Substitutions in a nanobody against Cas6

The target was the CRISPR-associated endoribonuclease Cas6 from Thermus.

Target sequence: PEGHPLAGALSWEALREIPPRREVAFAFHTPTVFATSKPGGRTRYTPLPDPRLIVRSLLEKWQALSPYPYSSREAAALMGIFELDLEIASFHRLRFHRTQAAKGFFPGFTGEVRLRLYADSLEAQAALGRLWALAFYSGVGAKTPYGMGLTVPLG

Starting nanobody, numbered sequentially along the chain: QVQLQESGGGLVQAGGSLRLSCAASGTIISTSFLGWYRQAPGKERELVAGIFRDGRTAYADSVKGRFTISRDNAKNTVYLQMNSLKPEDTAVYYCAVYREYYSGPGDVKVYWGQGTQVTVSS

This is the structural model for those sequences.
Amino acid sequence: PEGHPLAGALSWEALREIPPRREVAFAFHTPTVFATSKPGGRTRYTPLPDPRLIVRSLLEKWQALSPYPYSSREAAALMGIFELDLEIASFHRLRFHRTQAAKGFFPGFTGEVRLRLYADSLEAQAALGRLWALAFYSGVGAKTPYGMGLTVPLG
Amino acid sequence: QVQLQESGGGLVQAGGSLRLSCAASGTIISTSFLGWYRQAPGKERELVAGIFRDGRTAYADSVKGRFTISRDNAKNTVYLQMNSLKPEDTAVYYCAVYREYYSGPGDVKVYWGQGTQVTVSS
């Protein structure tokens, strides 16, 4: 399986072997949206490929699912780096959709998005690689059990 | 009531330039994601360039290096400078503003302008 480390069932050990990366790309095959709780009980829905929201979603999924979670201090340090130094490098066929829900519609985007990390931190580059690969199994964003956020890592 | 008025479209020869403007009223653009989308005949509307709330910009591969999105918060206006235009840039261009806060399904507010035609002749 040398050309496709993500083929087959999820292996947490294989994910830990993913090389550090400064640049990652995602194909968002189904509409993707991020839900953020705000003061006053409001929820902000962001149907846009904000790099910080992409990696926050993936890090939260890693912490919840992985037998190798980062400590609270490590996770905070990683997010601090990503929030400052992770940018959209480019995108292709990025489109807005409204997905039918039980009452109304959920917004979401589809398309291909490339991100670049401008930090020298090897830990952040390693985390970025692992989170990028995790996306194949976990999806990205809200409502993934309902088919939203289906995501394929691209080279 | 949110209103978006695009202007600046027209007919231009390949290699030329145009600057699109989108004047917004009824919302404050500095607190929103702002985007320029385009739709060519027979194709889906797709994002060309965007500005996030914190001022970061991003571009489609097909226009990166040629198009520049910017905003003037004092004038509540977003711009798209289009240089080195190609015939494949021919489309109706739409300004979009995403409402900052939403509550649940069906409460999504994305506001669109009426569109401005850009035609690039070879």
């Amino acid at each position: 399986p040398e050309g496709h480390p993500l083929a087959g069932a999820l292996s947490w050990e294989a994910l830990r072997e993913i090389p550090p990366r400064r640049e990652v790309a995602f194909a968002f095959h189904t509409p993707t949206v991020f839900a953020t709780s705000k003061p006053g009980g409001r929820t902000r829905y962001t149907p846009l490929p904000d790099p910080r929201l992409i990696v926050r979603s993936l890090l939260e999924k890693w912490q919840a699912l992985s037998p190798y979670p980062y400590s609270s201090r490590e996770a905070a340090a990683l997010m601090g780096i990503f929030e400052l130094d992770l940018e959209i490098a480019s995108f292709h066929r990025l489109r807005f959709h409204r997905t039918q829900a039980a009452k109304g519609f959920f917004p979401g985007f589809t398309g291909e998005v490339r991100l670049r990390l401008y930090a020298d931190s090897l830990e952040a580059q390693a985390a970025l690689g692992r989170l990028w690969a995790l996306a194949f199994y976990s999806g990205v964003g809200a409502k993934t059990p309902y088919g939203m956020g289906l995501t394929v890592p691209l080279g | 009531q949110v209103q978006l008025q695009e202007s600046g479209g027209g007919l231009v020869q390949a290699g030329g330039s145009l600057r699109l403007s989108c004047a917004a009223s009824g919302t404050i653009i500095s607190t929103s994601f702002l985007g320029w989308y385009r739709q060519a005949p027979g194709k889906e509307r797709e994002l060309v360039a965007g500005i996030f709330r914190d001022g970061r910009t991003a571009y489609a591969d097909s226009v990166k290096g040629r198009f520049t999105i910017s905003r003037d918060n004092a004038k509540n206006t977003v711009y798209l400078q289009m240089n080195s235009l190609k015939p494949e840039d021919t489309a109706v261009y739409y300004c979009a503003v995403y409402r900052e806060y939403y509550s649940g399904p069906g409460d999504v507010k994305v506001y669109w302008g009426q569109g401005t035609q850009v035609t690039v002749s070879s």

All structures and binding effects described here were computed, not measured.

In round 1, changing the nanobody's Gly104 to Val was predicted to impair binding. This CDR3 position only grazed the target's Tyr45, before and after. Elsewhere, the binder's Tyr102 lost its packing against Tyr45, while its Phe52 gained contact with the target's Leu48. A branched side chain may have restricted a loop that benefited from glycine's flexibility. The starting design remained the template, the best design so far.

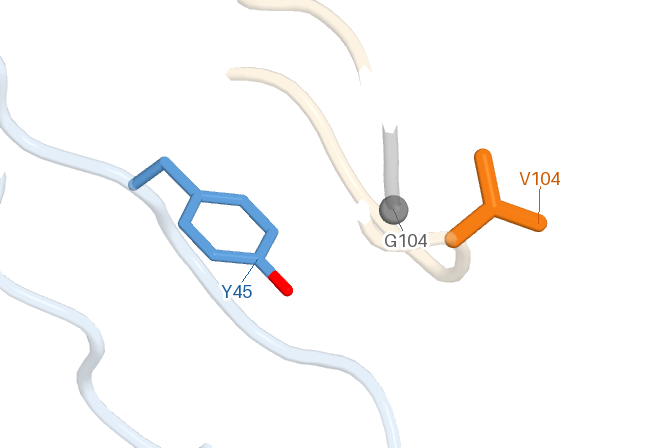
Gly104 to Val beside the target's Tyr45, with the old side chain in gray, the new one in orange and target residues in blue, as in all the close-ups. Here and below, any dashes link polar atoms that lie close in one sampled model; the description keeps to bonds found in a majority of the models.

Round 2 paired Asp54 to Asn with Val108 to Asn, and the predicted effect was strongly unfavorable. In the template, Asp54 in CDR2 formed a salt bridge with the target's Arg52, and Val108 in CDR3 rested against the target's Pro107. The variant could not be placed reliably on Cas6. One substitution removed a charge and the other made a nonpolar contact polar, so either could have been responsible.

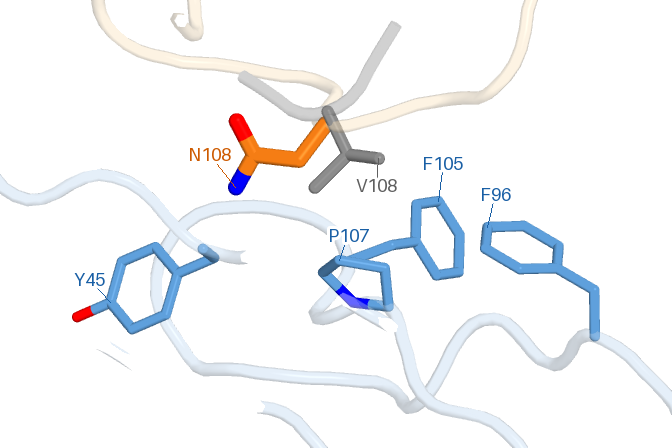
Val108 to Asn, with the target's Tyr45, Phe96, Phe105 and Pro107.

What Phe33 to Gly produced in round 3 was essentially unaltered predicted binding. The CDR1 ring had lain against the target's Leu48, and glycine made no lasting contact. The binder's Phe52 moved in on Leu48, which perhaps compensated. The binder also lost a backbone hydrogen bond from Tyr59 to the target's Phe91, and the packing of Tyr102 on the target's Tyr45, at no evident net cost. The template was retained.

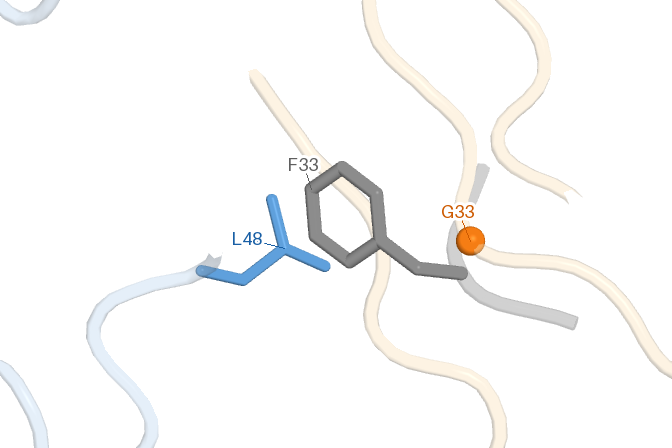
Phe33 to Gly, with the target's Leu48.

In round 4, with Glu100 to Thr and Pro105 to Arg in CDR3, the modelled interaction was undermined. Thr100 packed against the target's Arg44, which glutamate had only brushed. However, Pro105 had sat against the target's Phe106, whereas arginine merely skimmed Lys103 and Phe105, and the binder's Gly106 lost its backbone hydrogen bond to that Phe105. New contacts from the binder's Tyr102 and Val108 did not make up the difference. A long, positive side chain may have suited this aromatic patch poorly, although the two substitutions were not separated.

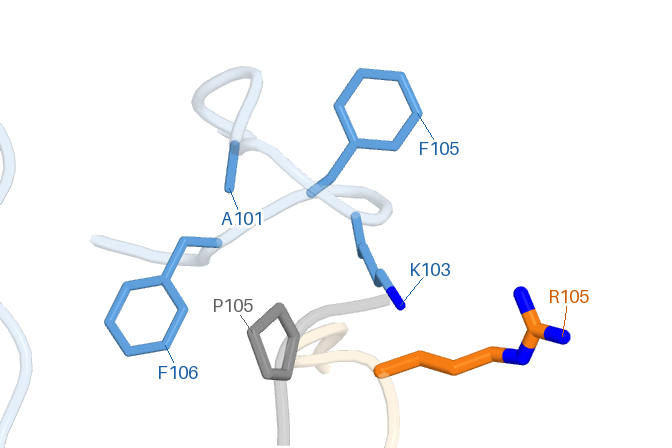
Pro105 to Arg, with the target's Ala101, Lys103, Phe105 and Phe106.

The round 5 variant, Phe52 to His with Tyr98 to Lys, showed much poorer predicted binding. In the template, Phe52 in CDR2 lay against the target's Asp50 and Ile88, and Tyr98 in CDR3 covered the target's Pro47, Leu48 and Phe96. No dependable binding arrangement emerged for the variant. Burying a lysine charge among those three nonpolar residues would be costly, but the more polar histidine could also have contributed.

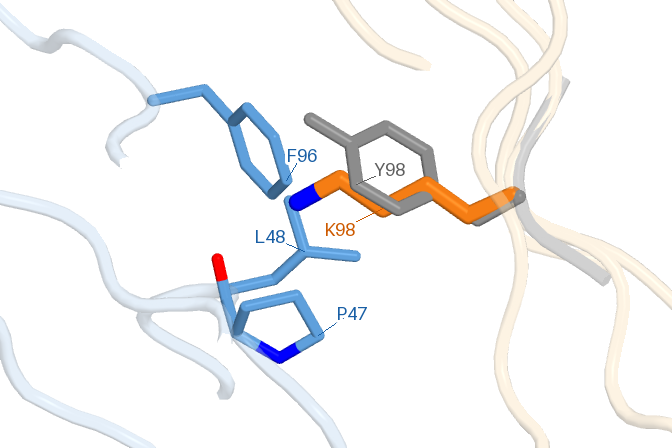
Tyr98 to Lys, with the variant laid onto the earlier design's pose beside the target's Pro47, Leu48 and Phe96.

Round 6 introduced Arg56 to Lys, and the nanobody was now expected to bind the target far more readily. This CDR2 arginine had donated a hydrogen bond to the backbone of the target's Glu83, while lying near the like charge of the target's Arg52. Lysine gave up the hydrogen bond and stayed near Arg52. In CDR3, Glu100 gained packing on the target's Arg44, and Tyr102 shifted from the target's Tyr45 to Arg42. The smaller side chain may have let the binder settle differently, though the local contacts did not explain so large a gain. This variant became the template.

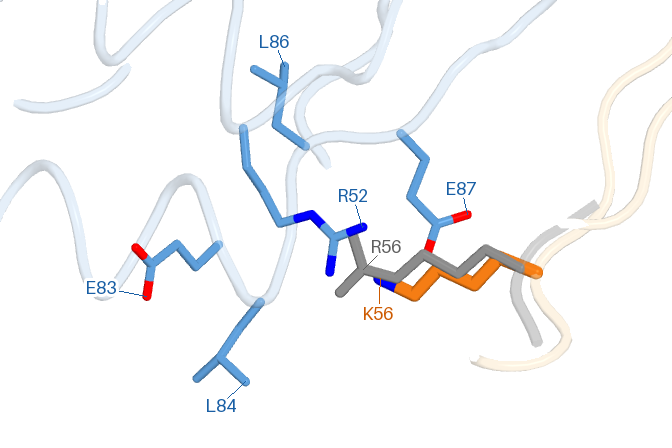
Arg56 to Lys, with the target's Arg52, Glu83, Leu84, Leu86 and Glu87.

In round 7, Tyr59 to Ile was predicted to impair binding severely. Tyr59 in CDR2 had formed a backbone hydrogen bond with Phe91, on a strand of the target, and the variant had no trustworthy placement. Isoleucine has the same backbone groups, so that contact alone did not account for the result. The side chain may have mattered to the local structure of the nanobody.

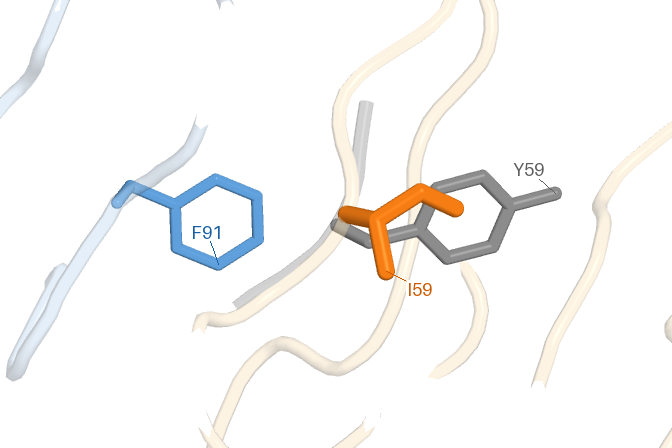
Tyr59 to Ile, with the target's Phe91.

For Arg53 to Pro and Tyr101 to Ile, in round 8, the computed verdict was highly unfavorable. Arg53 in CDR2 had been close to the like charge of the target's Arg44, and Tyr101 in CDR3 had lightly touched the target's Thr43, Arg44 and Tyr45. Neither replacement kept a steady contact. Relieving a repulsion should have helped, so the cause may have lain in loop shape, which proline's constrained backbone can readily distort.

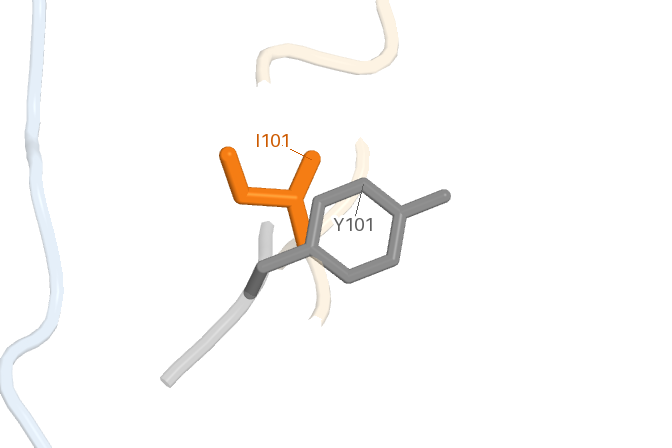
Tyr101 to Ile, with no target residue close enough to be drawn.

Round 9 combined Phe33 to Trp with Tyr59 to Met, which produced far weaker predicted binding. The template's contacts, from Phe33 to the target's Leu48 and from Tyr59 to the target's Phe91, gave way to an uncertain complex. Tryptophan may have crowded a site where glycine had been tolerated. Equally, methionine may have repeated the difficulty seen with isoleucine at position 59.

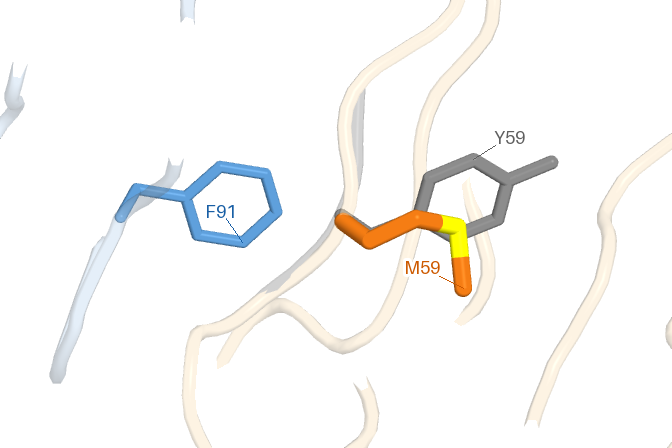
Tyr59 to Met, with the target's Phe91.

With Asp54 to Thr and Gly106 to Val in round 10, the modelled interaction was badly undermined. Asp54 had been paired with the target's Arg52, while Gly106 had only grazed the target's Phe105, and the variant found no convincing position. Both variants lacking Asp54 had now fared very poorly, but each carried another substitution. Here, the branched valine could have strained CDR3.

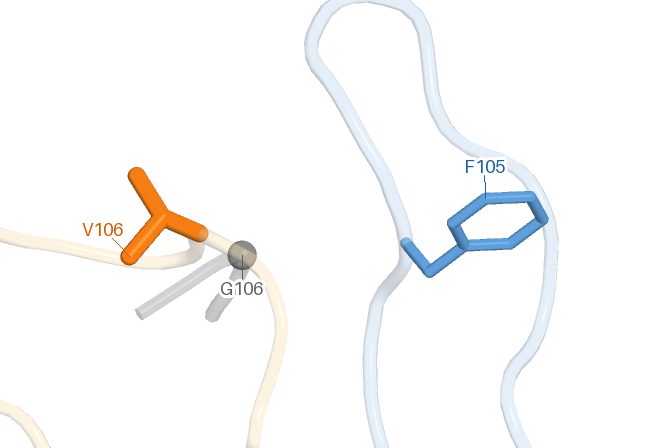
Gly106 to Val, with the target's Phe105.

The variant with Pro105 to Trp and Val110 to Trp, in round 11, showed poorer predicted binding. Trp105 kept proline's contacts with the target's Phe106 and Pro107 but lost Tyr45. Trp110 extended valine's contact with the target's Phe96 to include Pro47 and Leu48. Meanwhile, the binder's Tyr98 lost its packing on Leu48 and Phe96, although it gained a hydrogen bond to the backbone of Tyr45. Trp110 seemed to compete for a surface that was already covered. The Lys56 design remained the template.

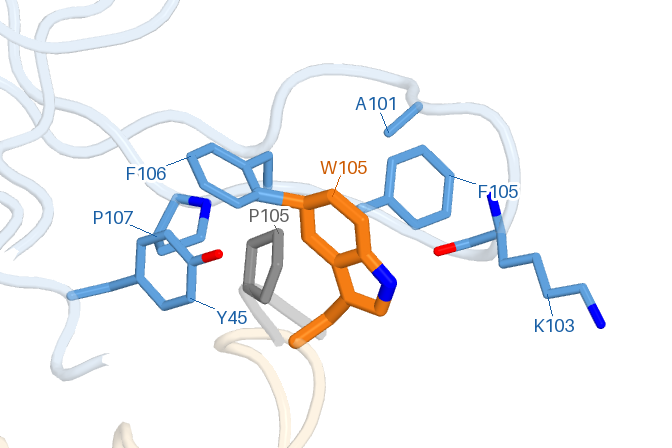
Pro105 to Trp, with the target's Tyr45, Ala101, Lys103, Phe105, Phe106 and Pro107.

Round 12 changed only Pro105 to Phe, and the nanobody was expected to bind much less readily. Proline had nestled against the target's Tyr45, Phe106 and Pro107, whereas the variant could not be positioned with confidence. Together with the arginine and tryptophan variants, this suggested that the site disfavored bulk. Size was probably not the whole explanation, since the variant with the larger tryptophan had fared less badly.

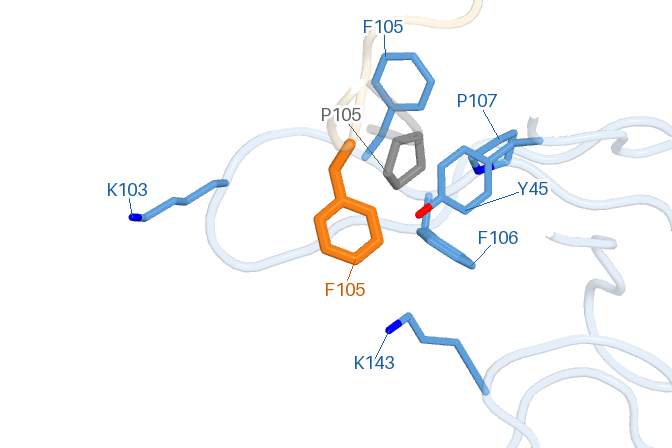
Pro105 to Phe, with the variant laid onto the earlier design's pose near the target's Tyr45, Phe105, Phe106 and Pro107.

In round 13, Tyr59 to Asn together with Tyr101 to Glu was predicted to impair binding. Asn59 preserved the backbone hydrogen bond to the target's Phe91. Glu101 lost tyrosine's light contacts with the target's Thr43, Arg44 and Tyr45, and formed no salt bridge despite the nearby arginine. These small changes did not clearly explain the decline, but they showed that a complementary charge need not find a partner.

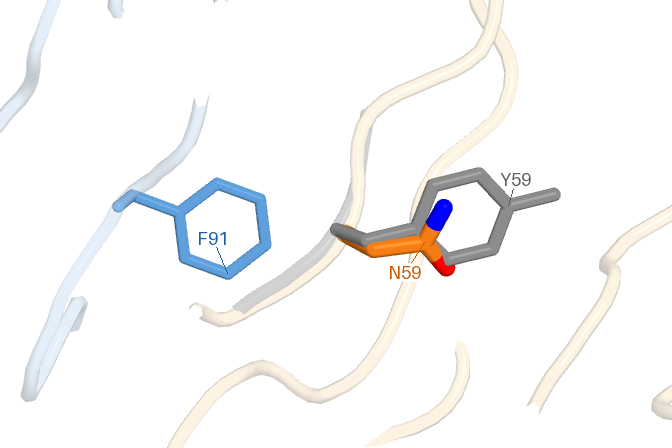
Tyr59 to Asn, with the target's Phe91.

Round 14 brought Tyr98 to Phe and Gly106 to Gln, and the predicted effect was favorable. Phe98 covered the target's Pro47, Leu48 and Phe96 just as tyrosine had, but without a hydroxyl to accommodate. Gln106 brushed the target's Lys103 and Gly104 as well as the Phe105 that glycine had grazed. In CDR2, Lys56 gained packing on the target's Glu87, while Phe52 lost the target's Asp50 and Asp54 lost its salt bridge to the target's Arg52. That bridge was therefore apparently dispensable, as was glycine at position 106. Neither substitution could be credited alone, and both were carried into the new template.

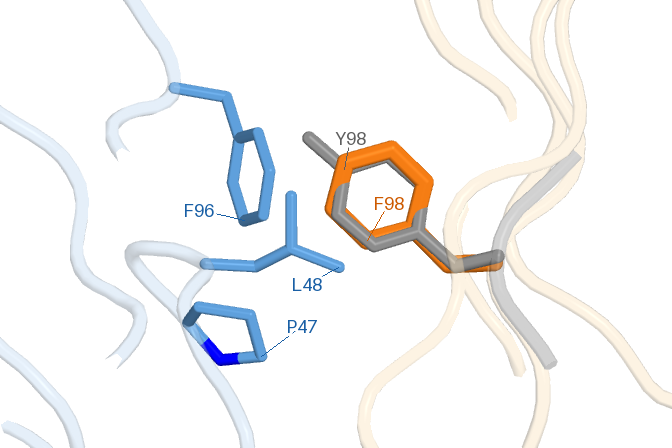
Tyr98 to Phe, with the target's Pro47, Leu48 and Phe96.

What Pro105 to Ser produced in round 15 was little change in predicted binding. Serine gave up proline's packing on the target's Tyr45, Phe106 and Pro107, keeping only a slight touch on Tyr45. The binder's neighboring Gln106 stepped in, packing against Tyr45 and Phe106 and forming a hydrogen bond to Tyr45. A small residue thus seemed acceptable here, at least with glutamine next door. The template kept its proline.

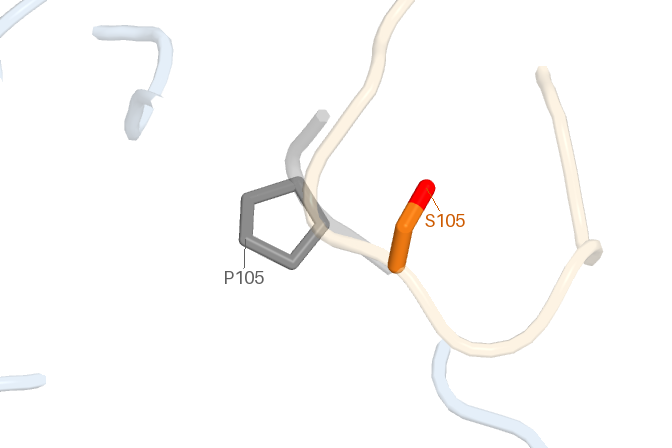
Pro105 to Ser, with the old binder laid onto the new pose and no target residue close enough to be drawn.

With Phe98 to Leu in round 16, the modelled interaction was largely undisturbed. Leucine retained the contacts with the target's Pro47 and Leu48 but no longer reached Phe96, and the binder's Asp54 regained its salt bridge to the target's Arg52. Nonpolar bulk appeared to matter more at this position than an aromatic ring. With no clear gain, Phe98 stayed.

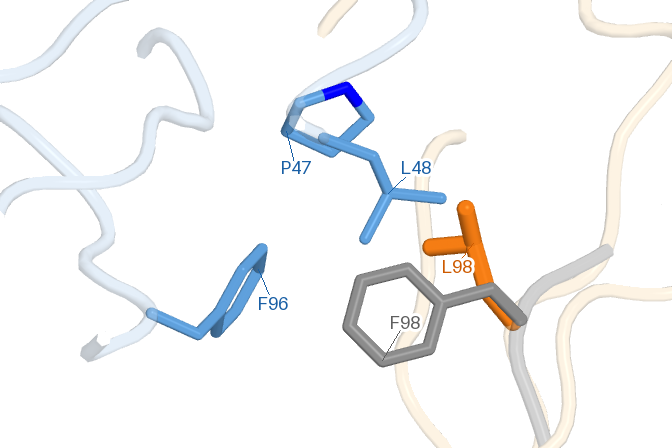
Phe98 to Leu, with the target's Pro47, Leu48 and Phe96.

The round 17 variant, Tyr59 to Asp with Tyr102 to Asp, showed roughly unchanged predicted binding. Asp59 only brushed the target's Ser90 and Phe91, without the backbone hydrogen bond. Asp102 exchanged tyrosine's packing on the target's Lys38 and Arg42 for faint contact with Thr43 and Arg44, and the binder's Glu100 lost a salt bridge to that Arg44. General attraction to this positively charged region may have offset the losses, but the contacts did not establish it. The template stayed as it was.

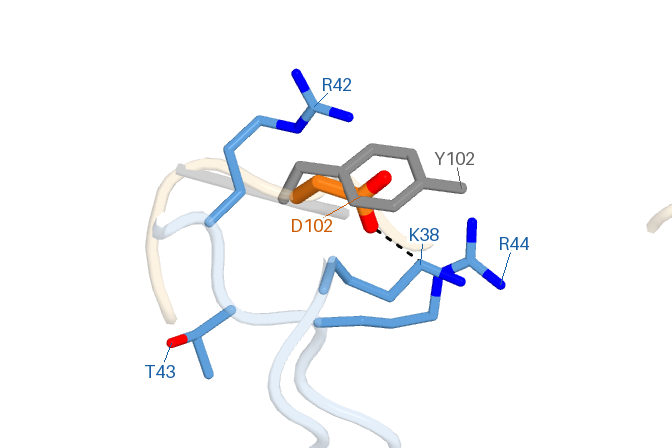
Tyr102 to Asp, with the target's Lys38, Arg42, Thr43 and Arg44.

The best design overall came from round 14 and carried Arg56 to Lys, Tyr98 to Phe and Gly106 to Gln. It was predicted to bind far better than the starting nanobody, with a confidently modelled interface.

Final sequence: QVQLQESGGGLVQAGGSLRLSCAASGTIISTSFLGWYRQAPGKERELVAGIFRDGKTAYADSVKGRFTISRDNAKNTVYLQMNSLKPEDTAVYYCAVFREYYSGPQDVKVYWGQGTQVTVSS

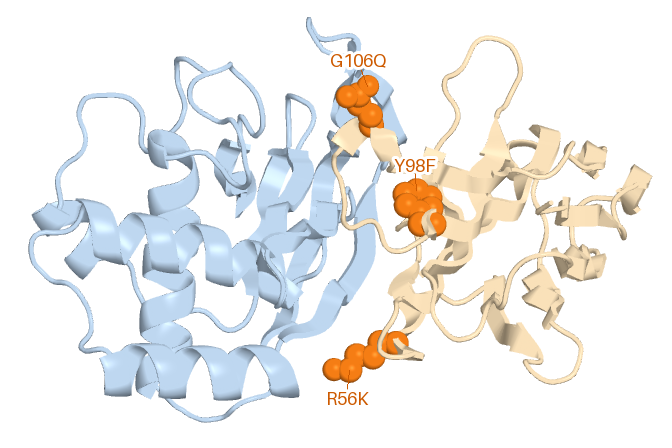
The whole final complex, with the target in pale blue, the binder in pale orange and the side chains that differ from the start as orange spheres.

The predictions favored a binder that covered the target's nonpolar surfaces with side chains of fitting size. The target's Pro47, Leu48 and Phe96 were best met by a hydrophobic residue at position 98, with Phe and Leu about equal, supported by Val110. The target's Tyr45, Phe106 and Pro107 suited a compact residue at 105, either Pro or, beside Gln106, Ser, with Val108 packing nearby. Along the target's stretch from Ile88 to Arg95, the binder's Leu47, Phe52, Ala58 and Ala60 supplied packing, Asp61 and Lys64 supplied hydrogen bonds, and Glu44 and Glu46 paired with Arg95. Most of these last contacts were never varied, so their individual worth remained unknown.

Among the charged positions, the predictions strongly favored Lys over Arg at 56, where it ultimately formed a salt bridge with the target's Glu87, while the binder's Glu100 paired with the target's Arg44. They argued against bulky residues at 105, Val at 104 and Ile at 59. On the weaker evidence of paired substitutions, they also discouraged Lys at 98, Pro at 53, Met at 59, Val at 106, Trp at 110, and replacing Asp54 or Tyr101.